# Fitting a minibinder to a Helicobacter glycosylase-like protein

How does a small protein hold on to a surface where leucines and isoleucines lie among lysines, serines and asparagines? Covering nonpolar groups is generally favorable, but any polar group that loses its water needs a new partner. That is the problem posed by our target, a uracil-DNA glycosylase-like domain-containing protein from an unclassified Helicobacter.

The target sequence, which may be one domain of the protein: MLVKALLLKQLYIRRLIGENYCENIDINLKKDAIFKSSNLDDVIKNCHLCDLSKASKEKILGLSGGVNSIVFVTLKPILPFSASEIMIKNIAKNVFNEDSYSSFSMIKCNTNVNITDKYMYICKEYLKSQIDALNPRIIILFGEIVARHILQTEEKLENLRGRILESKNLLNKQKDFIVTYAINDLLKNPSLKPLAFDDFKIAKEFLK

The starting design, a helical minibinder of 73 residues: NQTEEDSLIAIVGFLYYRQKGIEMSKENYEEEYFFFQDQAKELKKIGSEEAKLIIELIEEILPILEEIIKKLN

Every structure here is computed, and so is every verdict on whether a substitution strengthens, weakens or maintains binding; nothing is measured. Each round alters the incumbent, the best design so far, and is compared with it.

## Round 1: glutamate 27 to glutamine, glutamate 50 to threonine

Q: What happens when the binder changes glutamate 27 to glutamine in helix 2 and glutamate 50 to threonine in helix 3?

A: The modelled interaction is about the same, and the starting design stays. Glu27 forms a salt bridge with the target's Lys76 and a hydrogen bond with its Asn184. Gln27 loses both but still rests against Asn184. Position 50 goes from grazing the target's Met1 to having no steady partner, while binder Phe34 gains contact with target Leu187. The lost polar bonds may be worth little, or the other changes may offset them.

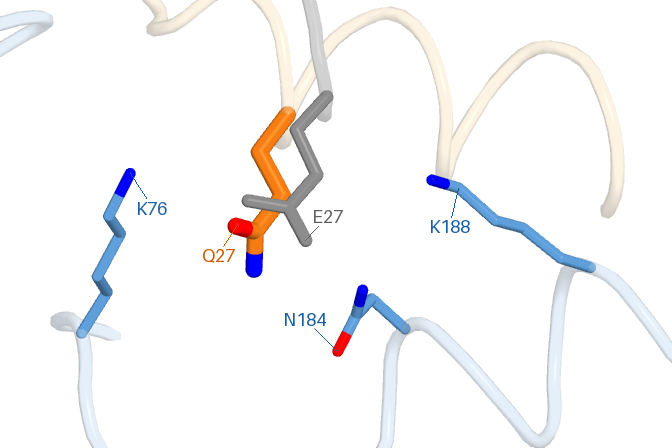
Glutamate 27 to glutamine, with the old side chain in gray, the new one in orange, and target Lys76, Asn184 and Lys188 in blue. Each close-up shows one of several predicted models, with close polar atoms joined by dashes; the text goes by what most predictions agree on, which may be fewer bonds.

## Round 2: phenylalanine 34 to glutamate

Q: Further along helix 2, what comes of changing phenylalanine 34 to glutamate?

A: The variant is a poorer predicted binder and is dropped. Phe34 lies against the target's Lys188, and with glutamate the binder cannot be placed reliably. An acid beside a lysine sounds attractive, but lysine also has a long hydrocarbon stem, which the ring probably covers better.

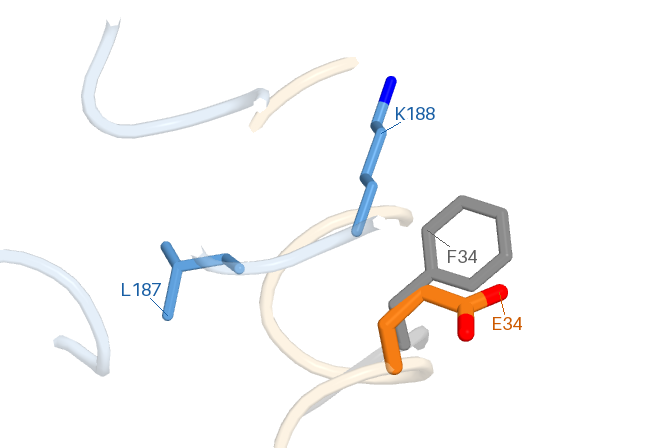
Phenylalanine 34 to glutamate, beside target Leu187 and Lys188.

## Round 3: asparagine 28 to aspartate

Q: Changing asparagine 28 to aspartate adds a charge to helix 2 with almost no change in shape. Does it matter?

A: The modelled interaction gets stronger, and this design becomes the incumbent. Asn28 only brushes the target's Leu79 and Asn110. Asp28 keeps those light contacts and also approaches target Lys76 as the binder shifts. Attraction to that lysine is a plausible cause, though so faint a contact cannot settle the matter.

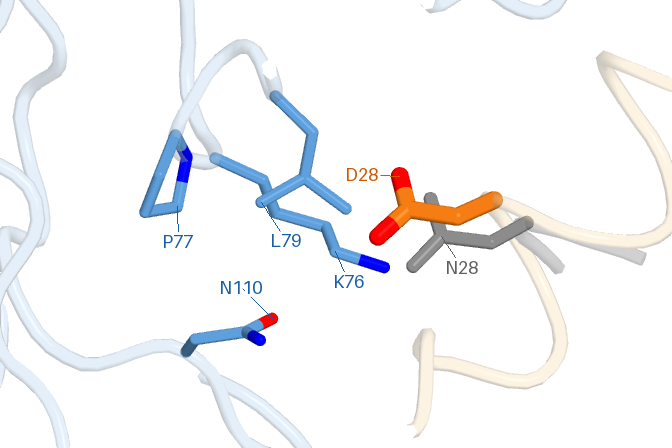
Asparagine 28 to aspartate, with target Lys76, Pro77, Leu79 and Asn110.

## Round 4: valine 12 to methionine

Q: In helix 1, how does the design respond to changing valine 12 to methionine, a longer and more flexible residue?

A: Predicted binding holds roughly level, so valine is kept. Val12 sits against the target's Ile27, whereas Met12 meets its Leu29 in a shifted pose. One nonpolar contact seems to replace another of similar worth.

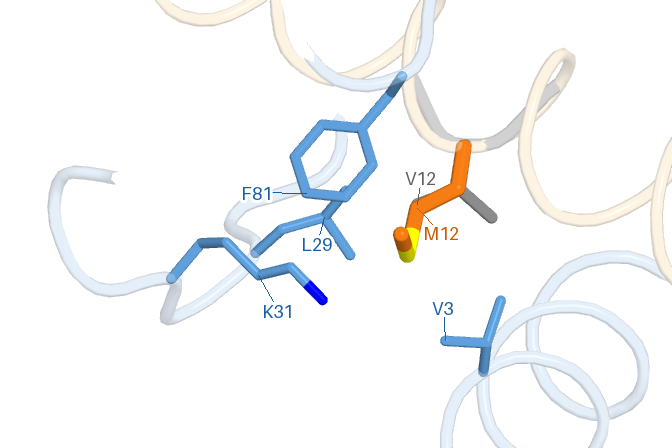
Valine 12 to methionine, with the old binder laid onto the new pose, near target Val3, Leu29, Lys31 and Phe81.

## Round 5: tyrosine 17 to glutamate

Q: Staying in helix 1, what about tyrosine 17 to glutamate?

A: This is a far poorer predicted binder, and the incumbent stands. Tyr17 makes a hydrogen bond to the backbone of target Pro80, while the variant yields no dependable model of the complex. Tyrosine can donate a hydrogen to a backbone carbonyl. Glutamate is shorter and, when charged, has none to give, which likely contributes to the loss.

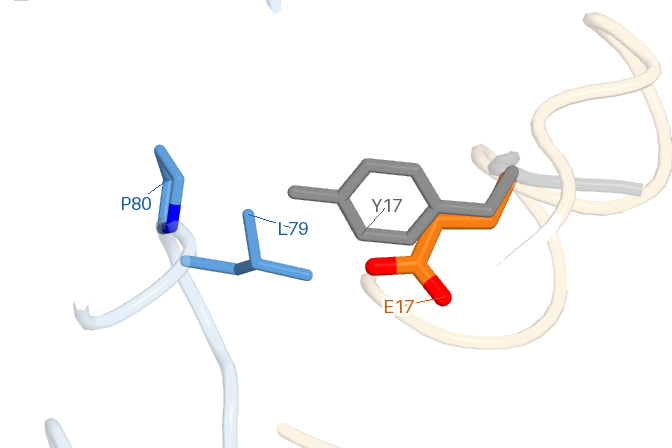
Tyrosine 17 to glutamate, next to target Leu79 and Pro80.

## Round 6: phenylalanine 35 to leucine

Q: Changing phenylalanine 35 to leucine exchanges one nonpolar side chain of helix 2 for another. What follows?

A: The modelled interaction gets much weaker, and phenylalanine stays. Phe35 rests on a nonpolar patch formed by the target's Ala83, Ile86 and Leu187. With leucine, the binder's placement becomes uncertain. Being hydrophobic is apparently not enough, and spanning this patch may take the ring's size and flat shape.

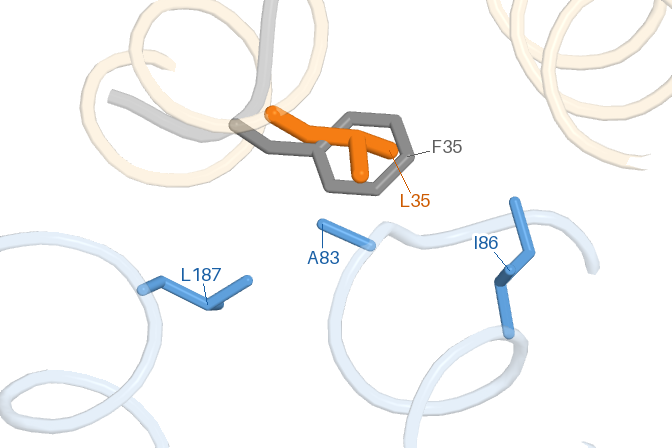
Phenylalanine 35 to leucine, with target Ala83, Ile86 and Leu187.

## Round 7: isoleucine 9 to glutamate

Q: What would you expect from isoleucine 9 to glutamate, in helix 1?

A: It gives a poorer predicted binder, which is set aside. Ile9 nestles against the target's Phe81 and Ile86. Glu9 keeps Ile86 and forms a salt bridge with target Lys89, but it loses Phe81 and lies near the like charge of target Glu85.

The pose also shifts. The binder gains contacts with target Tyr12 and Leu6, while its Glu27 leaves target Asn184 and its Phe35 leaves Ile86. The gains seem too small to repay the repulsion and lost packing.

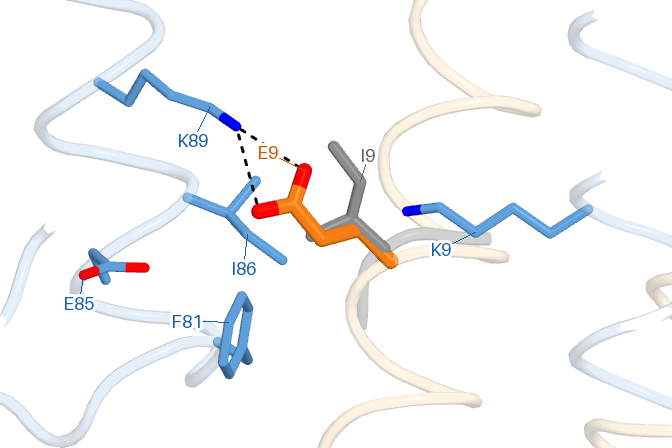
Isoleucine 9 to glutamate, among target Lys9, Phe81, Glu85, Ile86 and Lys89.

## Round 8: phenylalanine 35 to serine

Q: Back in helix 2, how does phenylalanine 35 to serine fare?

A: The result is a much poorer predicted binder, so the incumbent remains. No trustworthy pose emerges to replace the one in which Phe35 covers target Ala83, Ile86 and Leu187. Small, polar serine presumably leaves that patch bare.

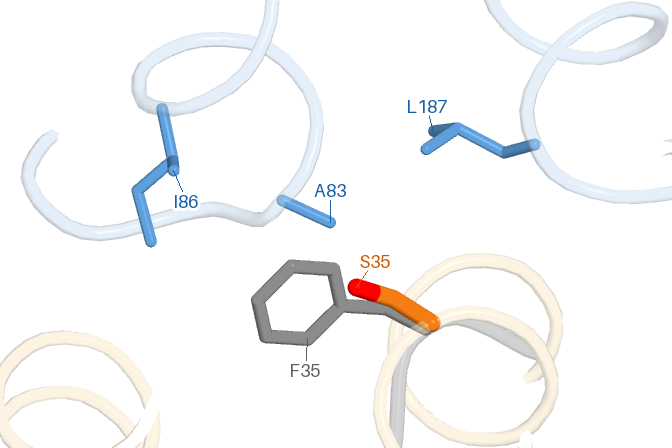
Phenylalanine 35 to serine, with target Ala83, Ile86 and Leu187.

## Round 9: aspartate 6 to phenylalanine, glutamate 31 to histidine

Q: What if aspartate 6 to phenylalanine, in helix 1, comes together with glutamate 31 to histidine, in helix 2?

A: The modelled interaction becomes far weaker, and neither substitution is kept. Asp6 touches target Ile86 and hydrogen-bonds to target Asn90; Phe6 touches both but loses the bond. His31, like Glu31, lies against target Asn184 and Leu187, but its hydrogen bond goes to Asn184 instead of target Ser84.

As the binder moves, its Gln2 gains a hydrogen bond to target Asn94 and its Phe34 reaches Leu187, while its Glu27 loses target Lys76 and Asn184. Disrupted polar pairing may explain the decline, but we cannot assign it to either substitution alone.

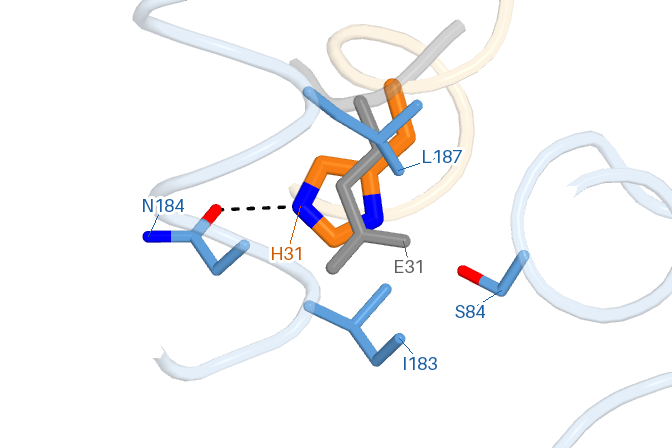
Glutamate 31 to histidine, with target Ser84, Ile183, Asn184 and Leu187.

## Round 10: glutamate 32 to asparagine

Q: Changing glutamate 32 to asparagine puts a shorter, neutral side chain on helix 2. What is the effect?

A: The modelled interaction weakens, and glutamate is retained. Both residues hydrogen-bond to the backbone of target Ala83, but only Glu32 also fits snugly against target Ser82 and Ala83. Since the bond survives, the lost packing is a likely cause, though charge could matter too.

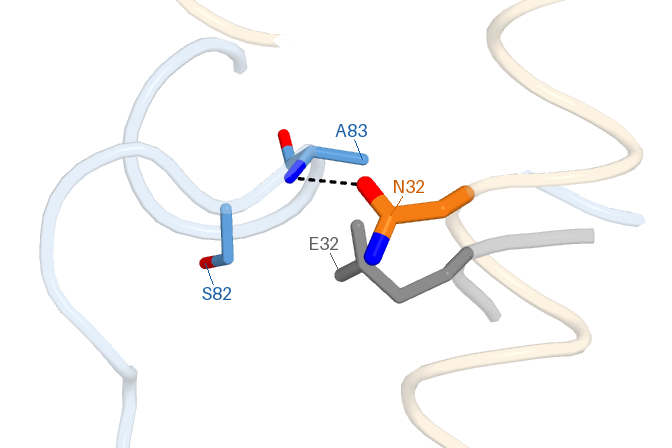
Glutamate 32 to asparagine, beside target Ser82 and Ala83.

## Round 11: glutamate 27 to leucine, aspartate 38 to glutamate

Q: Helix 2 now takes both glutamate 27 to leucine and aspartate 38 to glutamate. Which way does the prediction go?

A: The pair makes a better predicted binder, the new incumbent. Going into this round, Glu27 leans on target Lys76 and Asn184 without its original salt bridge, and Leu27 keeps the Lys76 contact. Position 38 trades a salt bridge with target Lys193 for contact with target Pro190, and binder Phe34 gains target Leu187. Improved nonpolar packing may outweigh an exposed ion pair, but the credit belongs to the substitutions jointly.

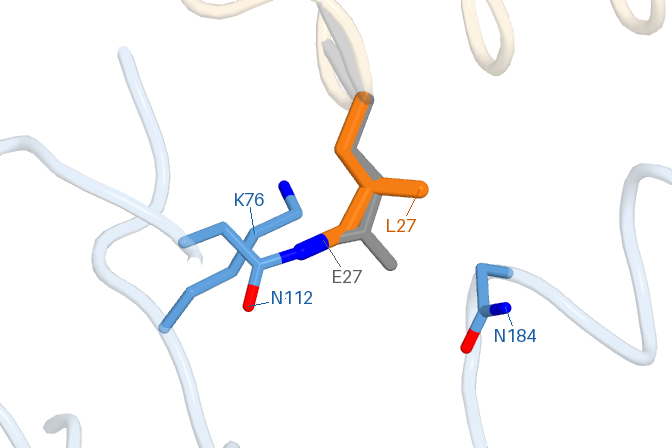
Glutamate 27 to leucine, with the old binder laid onto the new pose, near target Lys76, Asn112 and Asn184.

## Round 12: phenylalanine 34 to tryptophan

Q: What does a larger ring do in helix 2, with phenylalanine 34 to tryptophan?

A: The modelled interaction grows stronger, and tryptophan is carried forward. Phe34 contacts the target's Leu187 and Lys188. Trp34 keeps both and extends to Asn184, so its broader ring probably helps by covering more of this target helix.

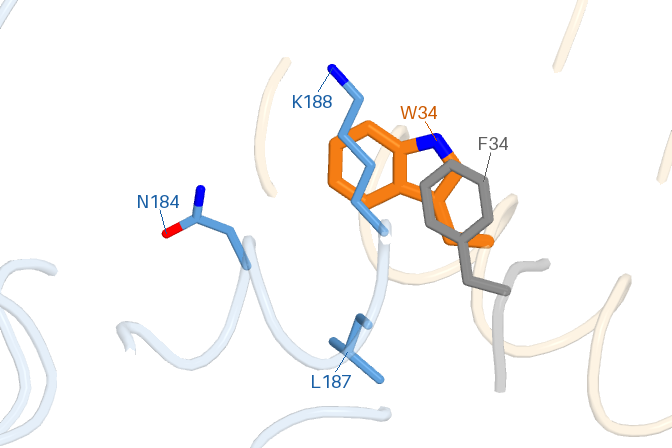
Phenylalanine 34 to tryptophan, with target Asn184, Leu187 and Lys188.

## Round 13: leucine 15 to isoleucine

Q: In helix 1, leucine 15 to isoleucine moves a side-chain branch. What results?

A: Predicted binding is essentially unchanged, and the incumbent keeps its place. Leu15 merely skims the target's Cys22 and Ile25, and Ile15 has no consistent contact. There seems to be little to lose at this edge of the interface.

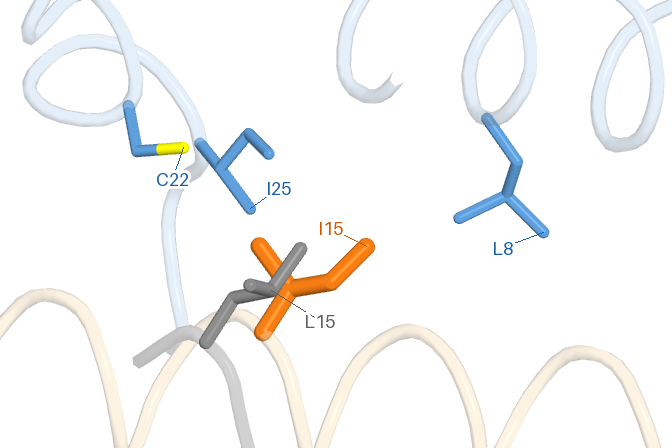
Leucine 15 to isoleucine, near target Leu8, Cys22 and Ile25.

## Round 14: tryptophan 34 to glutamate

Q: How does helix 2 of the present incumbent take tryptophan 34 to glutamate?

A: The design becomes a far poorer predicted binder, and tryptophan stays. Trp34 covers target Asn184, Leu187 and Lys188, whereas the glutamate variant has no convincing placement. Together with round 2, this suggests that a broad ring suits the spot better than a charge opposite to the lysine's.

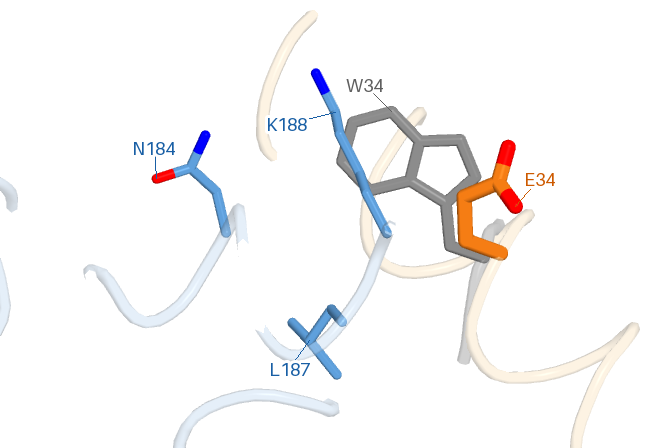
Tryptophan 34 to glutamate, with target Asn184, Leu187 and Lys188.

## Round 15: phenylalanine 35 to valine

Q: One residue along, what of phenylalanine 35 to valine?

A: The modelled interaction is much weaker, and the substitution is discarded. Phe35 now sits on target Ala83 and Leu187, and with valine the arrangement of the complex is left in doubt. Leucine, serine and valine differ in polarity and in their liking for helices, so the missing large ring is the simplest inference that fits all three.

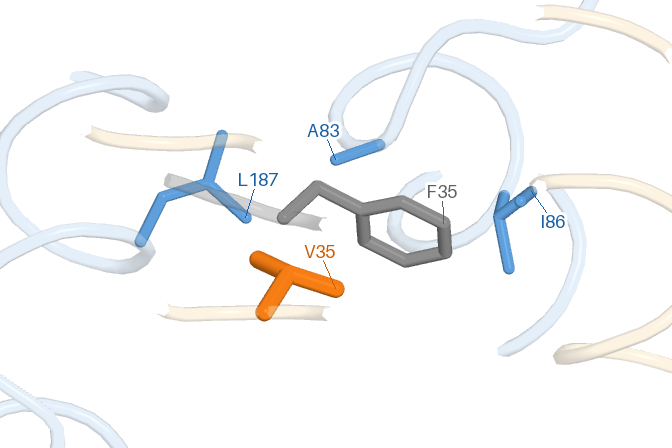
Phenylalanine 35 to valine, with target Ala83, Ile86 and Leu187.

## The resulting design

The best design is the incumbent from round 12, a far better predicted binder than the start, with a confidently modelled interface. It carries glutamate 27 to leucine, asparagine 28 to aspartate, phenylalanine 34 to tryptophan and aspartate 38 to glutamate.

Its sequence: NQTEEDSLIAIVGFLYYRQKGIEMSKLDYEEEYWFFQEQAKELKKIGSEEAKLIIELIEEILPILEEIIKKLN

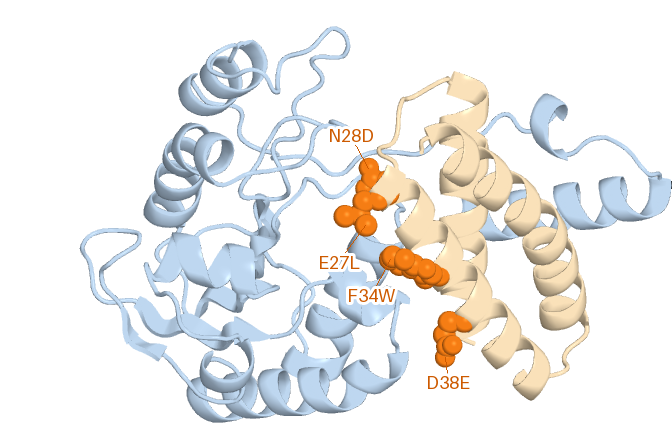
The whole final complex, with the target in pale blue, the binder in pale orange and the side chains that differ from the start as orange spheres.

## What this target wants from a binder

On the binder's helix 2, the predictions favor large aromatic residues: tryptophan at 34 over target Asn184, Leu187 and Lys188, and phenylalanine at 35 over target Ala83 and Leu187. Acids suit the neighboring polar surface. In the final model, binder Asp28 and Glu31 form salt bridges with target Lys76, and binder Glu32 fits against target Ser82 and Ala83. The binder's Leu27 and Glu38 are favored as a pair.

On helix 1, the predictions favor nonpolar Ile9 against target Phe81 and Ile86, and Tyr17 bonded to the backbone of target Pro80. Binder positions 12 and 15 tolerate the nonpolar exchanges tried. Helix 3 adds leucines against target Leu11 and Tyr12 and glutamates paired with target Arg15, though these go untested.

The predictions argue against glutamate at binder positions 9, 17 or 34, a smaller side chain at 35, asparagine at 32, and phenylalanine at 6 combined with histidine at 31. On this target, a nearby lysine is not reason enough to trade a well-packed nonpolar residue for an acid.